# Substitutions in an antibody Fv against a Hellea MoaD/ThiS family protein

The starting design is an antibody Fv that rests on a MoaD/ThiS family protein from Hellea through all three heavy-chain CDR loops and two light-chain loops. The structures are computed, not measured, so every effect on binding is a prediction.

Target: MITILFFGNLGDIFPTMEISLPPSVITIEDLTLWLSENMFISEKTLLKKGNRISINKNIITGNVSLKDGDEIAFMSPLSGG

Starting design: VH: EVHLVESGGGLVQPGRSLRLSCAASGFSLDYIYMHWVRQAPGKGLEWVSDIYDNRSYIGYADSVKGRFTVSRDNAKNSLYLQMNSLRGEDTAIYYCAKFRGLSKRPGPGNKDVWGQGTTVTVSS VL: DIQMTQSPILLSASVGDRVTITCRASQSIDEDLNWYQQRTNGSPRLLIYAADSLYSGVPSRFSGSGSGTDFTLTINSLQPDDEADYYCQQYYGMSPITFGAGTRLEIK

Modelled complex:
Amino acid sequence: MITILFFGNLGDIFPTMEISLPPSVITIEDLTLWLSENMFISEKTLLKKGNRISINKNIITGNVSLKDGDEIAFMSPLSGG
Amino acid sequence: EVHLVESGGGLVQPGRSLRLSCAASGFSLDYIYMHWVRQAPGKGLEWVSDIYDNRSYIGYADSVKGRFTVSRDNAKNSLYLQMNSLRGEDTAIYYCAKFRGLSKRPGPGNKDVWGQGTTVTVSS
Amino acid sequence: DIQMTQSPILLSASVGDRVTITCRASQSIDEDLNWYQQRTNGSPRLLIYAADSLYSGVPSRFSGSGSGTDFTLTINSLQPDDEADYYCQQYYGMSPITFGAGTRLEIK
């Protein structure tokens, strides 16, 4: 079970999600592909230039591993808090 | 080779209940967002319900909220639609479907799969 | 809910023609639009996904375009087997999915 949060313009489109994922989803890149394939959440929208990703409130770069209980946030740069 | 097969349709009186089933073969329903879509005679397609799991990510069209309940049994690789308080306007062919995802990359979510449908007629 | 207005309702054309069918969304849906074909007594068949991407096994004479609110399905060099009903389907966000009312394509 992981929690997925959306901030900025993304938060206007997508709700907070608590979701169980297949065992094959083990990295952030696996997650973004899986969301695009199965939940109608476009990789293009999530990974638009300027968007940022955090895991457990730490901004990440690169293809980071996920674990059960992680909180993943996708953040658009156009939003004020 | 993948298939979805709906069953459980029939002729029922208004106010009665009916339970539709959708059996998947050739692929697992595990971690797959499934949909019910209906089509009244001579009319267009109408989305009815979807489900990711039995506890969350369940949606209903306004026309069926409170009357229809979608569920799934992954051990039986099956999807269900419990239809209560049926009305004449519920008369339709009911399809179960898996929609293709959005990714342009190859992947297991790339298939769009529909059953042949099961007919529900609600009439006095 | 997002309303999809599809036009024309009925289209009559000849083999070899180029035809277009349009959908207009009541709000921007980015590229979150599919096109479906349904032949008489058949189940819906996906043609175009993500507004402009051809689904596997669909002939290249089908194409889609558009973004935001205005979308077009084009059929080049119309064939007899293209006689069918055509539907757009939006899936923007996780809001309820909606279909256009359909376009009946008749081959004369």

Numbering runs sequentially along each chain. Heavy Y31, Y52 and Y57 cover the target from M17 to P22, while heavy Y33, heavy F99 and light Y91 gather around target F40. CDR-H3 lies against the target helix bearing L33 and S36, and light E31 forms a salt bridge with target K44.

1. Is heavy N54D predicted to enhance affinity, reduce it or leave it unchanged? It is predicted to enhance it, and is carried forward. Neither side chain holds a steady contact with the target. Nearby, heavy S56 gains contact with target I19 while heavy Y57 leaves target M17 and E18. CDR-H2 may settle differently, but the contacts do not clearly explain the gain.

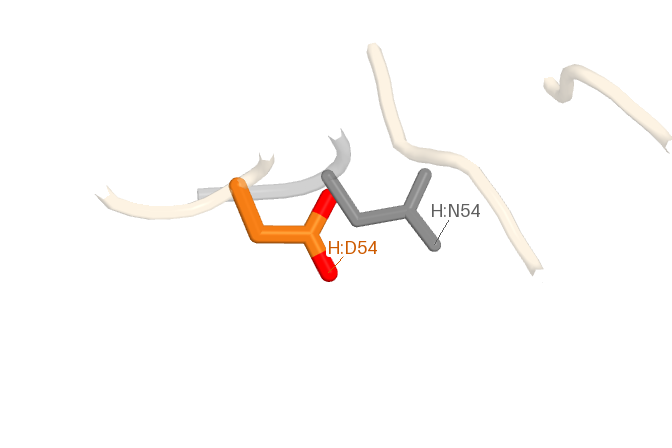
Heavy N54D, with the old side chain gray and the new one orange; target residues, blue in close-ups, are too distant to appear here. Throughout, dashed lines are the polar contacts of just the one model drawn; the text goes by what most predictions agree on, which may be fewer bonds.

2. Is the heavy Y31S variant predicted to bind more strongly? No, it is expected to bind far more weakly. The CDR-H1 tyrosine lies against target S20, L21 and P22, and with serine the complex cannot be modelled reliably. Aromatic rings stack well against proline, so the loss of that broad surface is a likely cause.

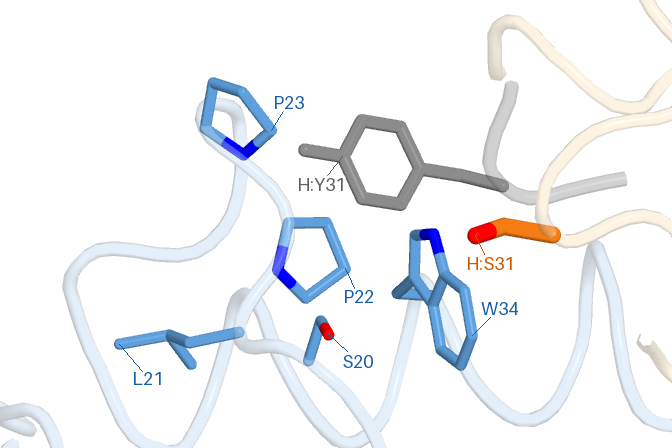
Heavy Y31S beside target S20, L21, P22, P23 and W34.

3. Is heavy G101N+R105L predicted to improve on the running best? No, it is a large step backward. Heavy G101 grazes target S36, E37 and F40, while heavy R105 rests on target L33 and, in the running best, pairs with target E37. The variant has no dependable placement. Crowding at the glycine or loss of the salt bridge could be responsible.

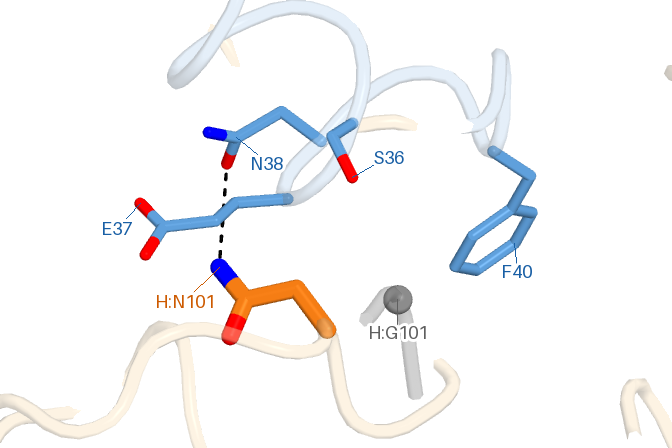
Heavy G101N beside target S36, E37, N38 and F40.

4. Which is predicted to bind more tightly, light G93Y or the running best? The running best, by a wide margin. This CDR-L3 glycine sits at the edge of target I13 and F14, and with tyrosine the binding arrangement becomes uncertain. There may be no room for a ring, or the loop may need glycine's flexibility.

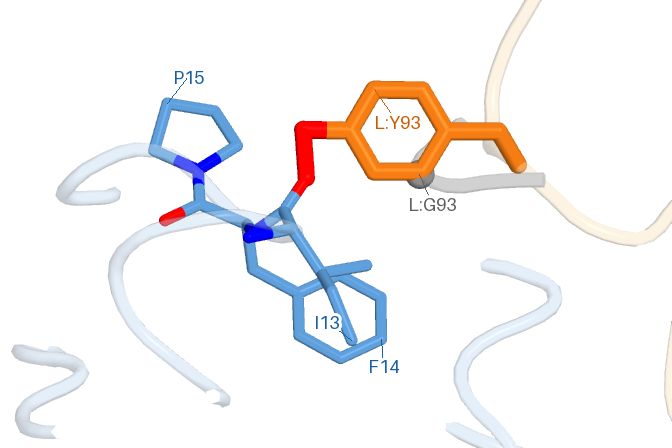
Light G93Y beside target I13, F14 and P15.

5. Does heavy Y33L + light Y91L improve or spoil predicted binding? It improves it, and both substitutions are kept. Heavy Y33 touches target M39 in the running best, whereas leucine reaches both M39 and F40. Light L91 preserves its predecessor's contact with target F40, and heavy H35 joins in. The smaller nonpolar side chains may seat that phenyl ring better, though neither can be credited alone.

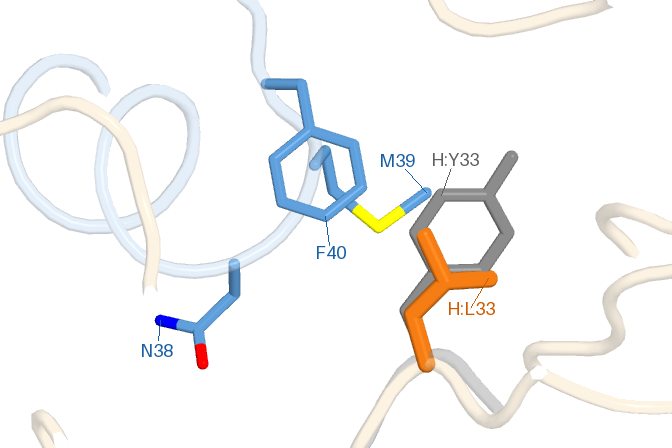
Heavy Y33L beside target N38, M39 and F40.

6. Is heavy N110D + light E31D expected to be affinity-enhancing, affinity-reducing or affinity-neutral? It is predicted to be neutral, and is not kept. Heavy position 110 only brushes target E37 either way. The shorter light D31 loses the salt bridge to target K44, suggesting that this pairing contributes little.

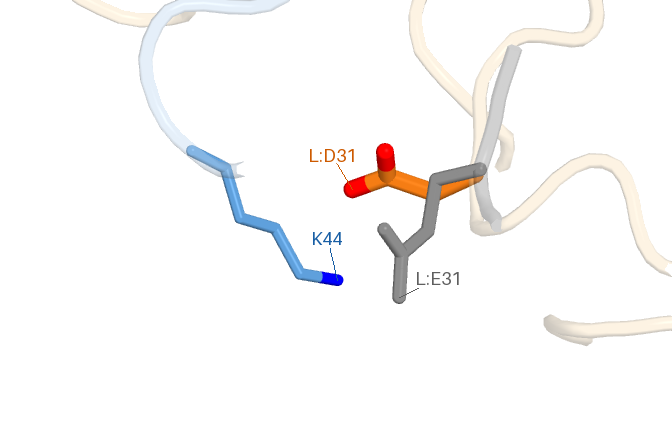
Light E31D beside target K44.

7. Is heavy Y52N predicted to strengthen binding? No, modelled binding is far weaker. This CDR-H2 tyrosine nestles against target I19, W34 and M39 and hydrogen-bonds to the backbone of target S20. Asparagine scarcely reaches that hydrophobic patch, and heavy S56 loses target I19. New hydrogen bonds from heavy D54 and S56 to the target backbone apparently cannot compensate.

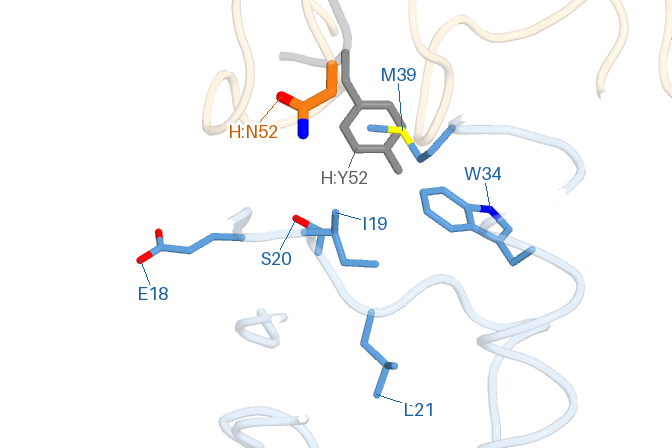
Heavy Y52N beside target I19, S20, W34 and M39.

8. Would heavy Y52W be a predicted improvement on the running best? No, a large setback. Tryptophan touches target W34, N38 and M39 but gives up I19 and the S20 hydrogen bond. Heavy L33 also loses target M39, and heavy S56 loses target I19. The larger ring probably fits this site poorly.

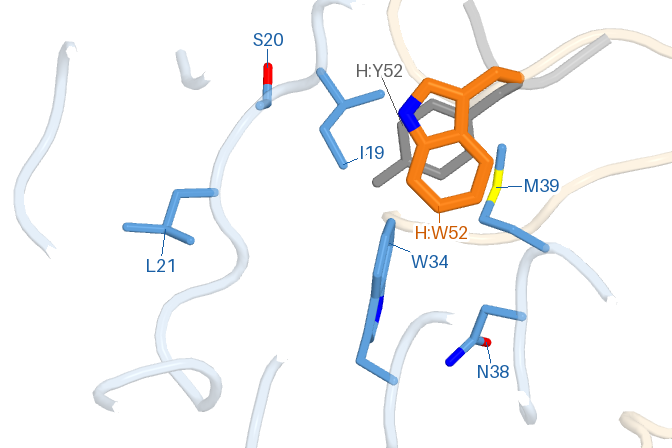
Heavy Y52W beside target I19, S20, W34, N38 and M39.

9. Between heavy Y52E and the running best, which has the tighter computed binding? The running best, by far. Of the tyrosine's contacts, glutamate retains only target M39. A carboxylate probably suits this nonpolar patch badly, even though heavy D54 and N110 gain hydrogen bonds to target S20 and E37, respectively.

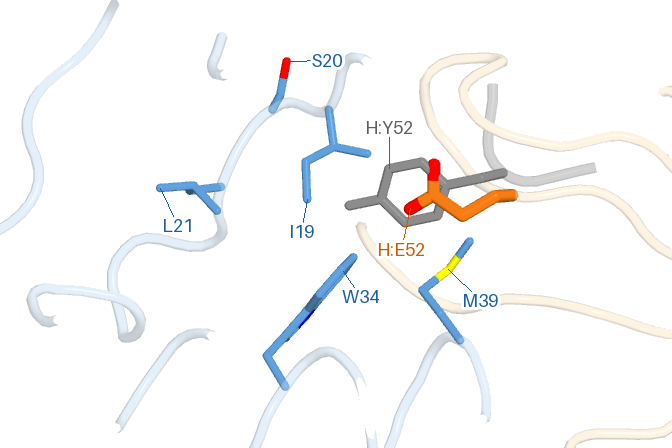
Heavy Y52E beside target I19, S20, W34 and M39.

10. Is heavy Y31I + light E31K expected to help or harm binding? It is expected to harm it greatly, and no reliable complex emerges. Isoleucine replaces the ring covering target S20 through P23, while lysine puts a like charge near target K44. Either could hurt, although variant 2 makes the missing ring a plausible cause.

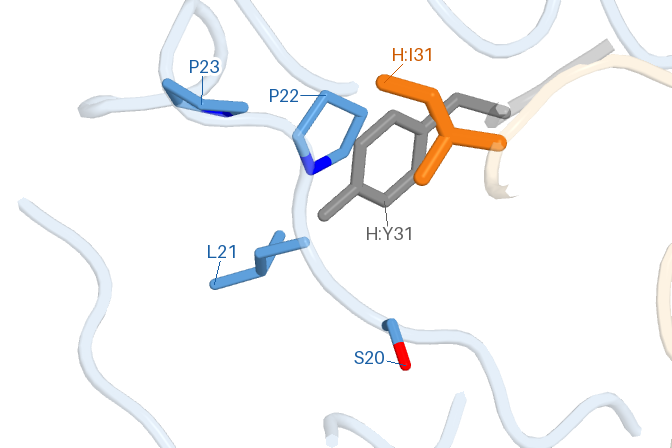
Heavy Y31I beside target S20, L21, P22 and P23.

11. Does light D32G+Y92F raise, lower or preserve computed affinity? It raises it, and the pair is carried forward. Light D32 only skims target F40 and S42, and glycine makes no lasting contact. Light F92 keeps target I13 and adds F14, while light E31 trades its salt bridge with target K44 for a hydrogen bond to S42. Light M94 loses target I41. Shedding polar groups beside a hydrophobic surface may explain the gain.

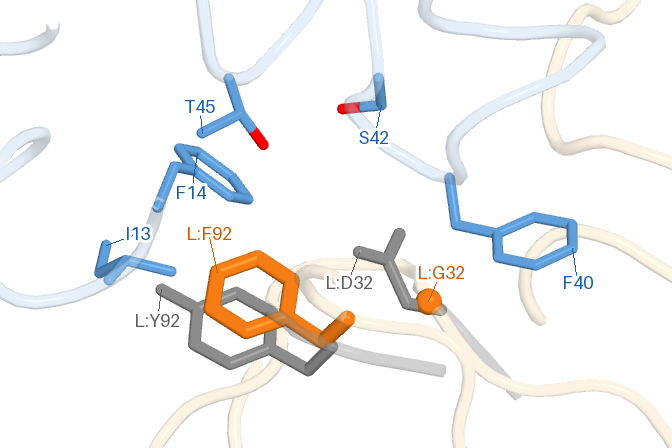
Light D32G+Y92F beside target I13, F14, F40, S42 and T45.

12. Is the light F92Y variant predicted to bind more strongly? No, it appears comparable, so phenylalanine stays. Tyrosine holds target I13 but loses F14. Since this reversal makes little difference, light D32G probably supplies most of the preceding gain.

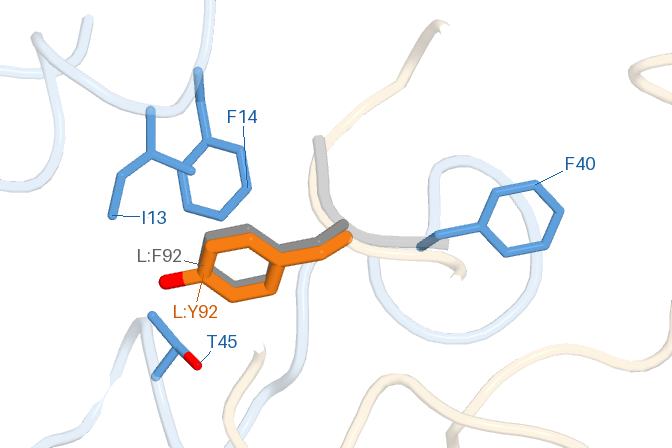
Light F92Y beside target I13, F14, F40 and T45.

13. Is light E31R+F92R expected to outperform the running best? No, it is a step backward. Light R31 loses both the hydrogen bond to target S42 and the contact with K44, while light R92 keeps target I13 but not F14. Repulsion from target K44 or a charge beside nonpolar residues could each contribute.

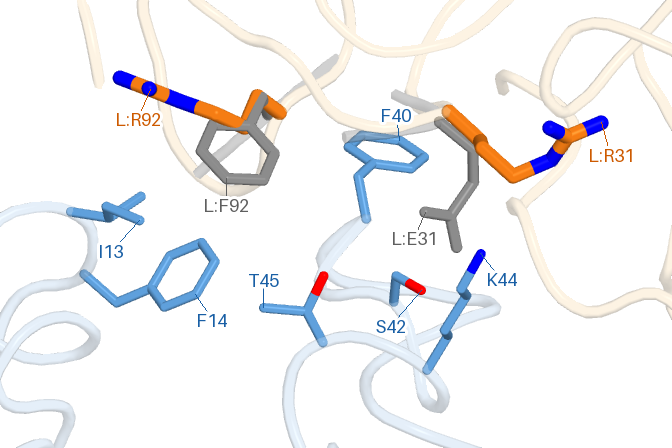
Light E31R+F92R beside target I13, F14, S42 and K44.

14. Which is modelled to hold the target more tightly, heavy Y52F or the running best? The running best. Phenylalanine preserves the contacts with target I19, W34 and M39 but cannot hydrogen-bond to the S20 backbone. The loss is clear, though smaller than with asparagine, tryptophan or glutamate, suggesting that both ring shape and hydroxyl matter.

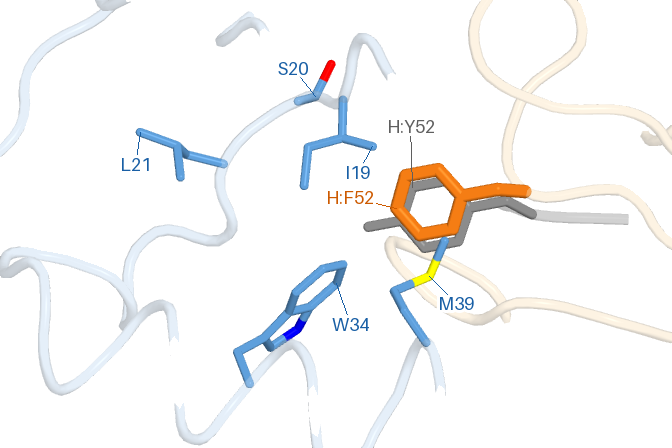
Heavy Y52F beside target I19, S20, W34 and M39.

15. Does heavy S56R+L102S improve or spoil modelled binding? It seems to do neither, and is set aside. Heavy R56 exchanges target I19 for a salt bridge with E18, and heavy Y57 regains target M17 and E18. Heavy S102 keeps the backbone hydrogen bond to target S36 but loses F40, and heavy S103 loses its bond to target S36. Gains and losses may cancel.

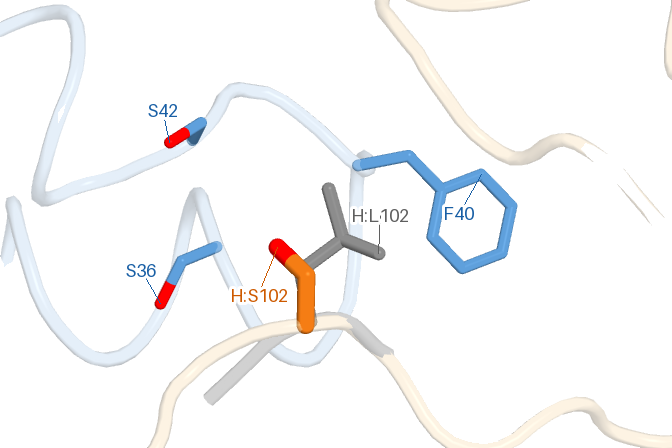
Heavy L102S beside target S36, F40 and S42.

16. Is heavy R100K predicted to enhance affinity, reduce it or be neutral? It is predicted to enhance it, and is kept. Arginine only brushes target F40, whereas lysine forms a salt bridge with target E37. The backbones of heavy G101 and S103 also gain hydrogen bonds to that glutamate, although light F92 loses target F14. With charge unchanged, the benefit probably comes from a better fit of CDR-H3 against the helix.

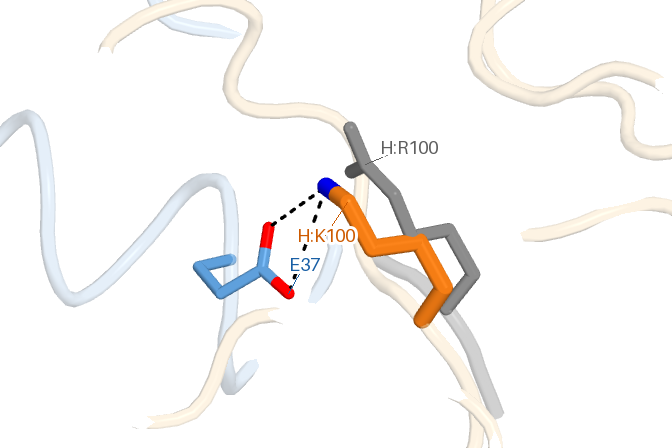
Heavy R100K beside target E37.

17. Is the heavy Y57F variant expected to bind more strongly? No, it looks equivalent, so tyrosine stays. Phenylalanine keeps target M17 and adds I19 and M39. The hydroxyl seems dispensable here, and the extra contacts bring no evident benefit.

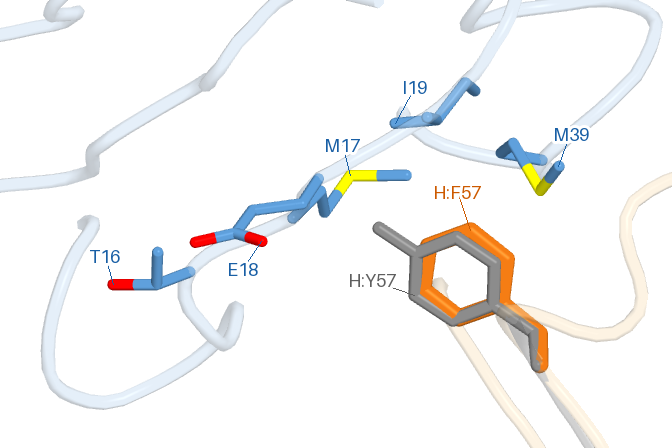
Heavy Y57F beside target M17, E18, I19 and M39.

The best design overall is variant 16, which carries heavy Y33L+N54D+R100K and light D32G+Y91L+Y92F. It is predicted to bind far better than the starting design, and its interface is modelled with confidence.

Final design: VH: EVHLVESGGGLVQPGRSLRLSCAASGFSLDYILMHWVRQAPGKGLEWVSDIYDDRSYIGYADSVKGRFTVSRDNAKNSLYLQMNSLRGEDTAIYYCAKFKGLSKRPGPGNKDVWGQGTTVTVSS VL: DIQMTQSPILLSASVGDRVTITCRASQSIDEGLNWYQQRTNGSPRLLIYAADSLYSGVPSRFSGSGSGTDFTLTINSLQPDDEADYYCQQLFGMSPITFGAGTRLEIK

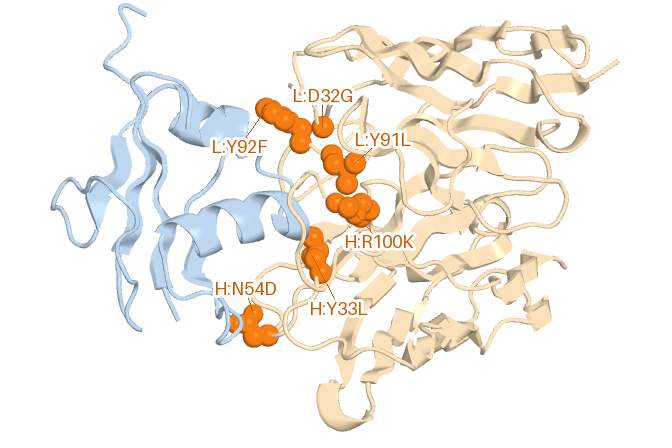
The whole final complex, with the target pale blue, the binder pale orange and side chains that differ from the start as orange spheres.

Against this target, the predictions favor tyrosine at heavy 31, covering the target's S20 to P23 loop, and at heavy 52, meeting target I19, W34 and M39 while bonding to the S20 backbone. They favor a largely nonpolar pocket for target F40, lined by heavy L33, H35, F99 and L102 and light L91 and I97. Target E37 is well served by lysine at heavy 100 and the neighboring CDR-H3 backbone. Aspartate is preferred at heavy 54, where it ultimately hydrogen-bonds to target S20. Glycine suits light 93, whose backbone bonds to that of target F40, and probably light 32. Either phenylalanine or tyrosine serves at heavy 57 and light 92.

The predictions argue against replacing heavy Y31 or Y52 and against a bulky ring at light 93. On the evidence of paired substitutions only, they also disfavor changing heavy G101 and R105 together, and placing a positive charge at light 31, near target K44.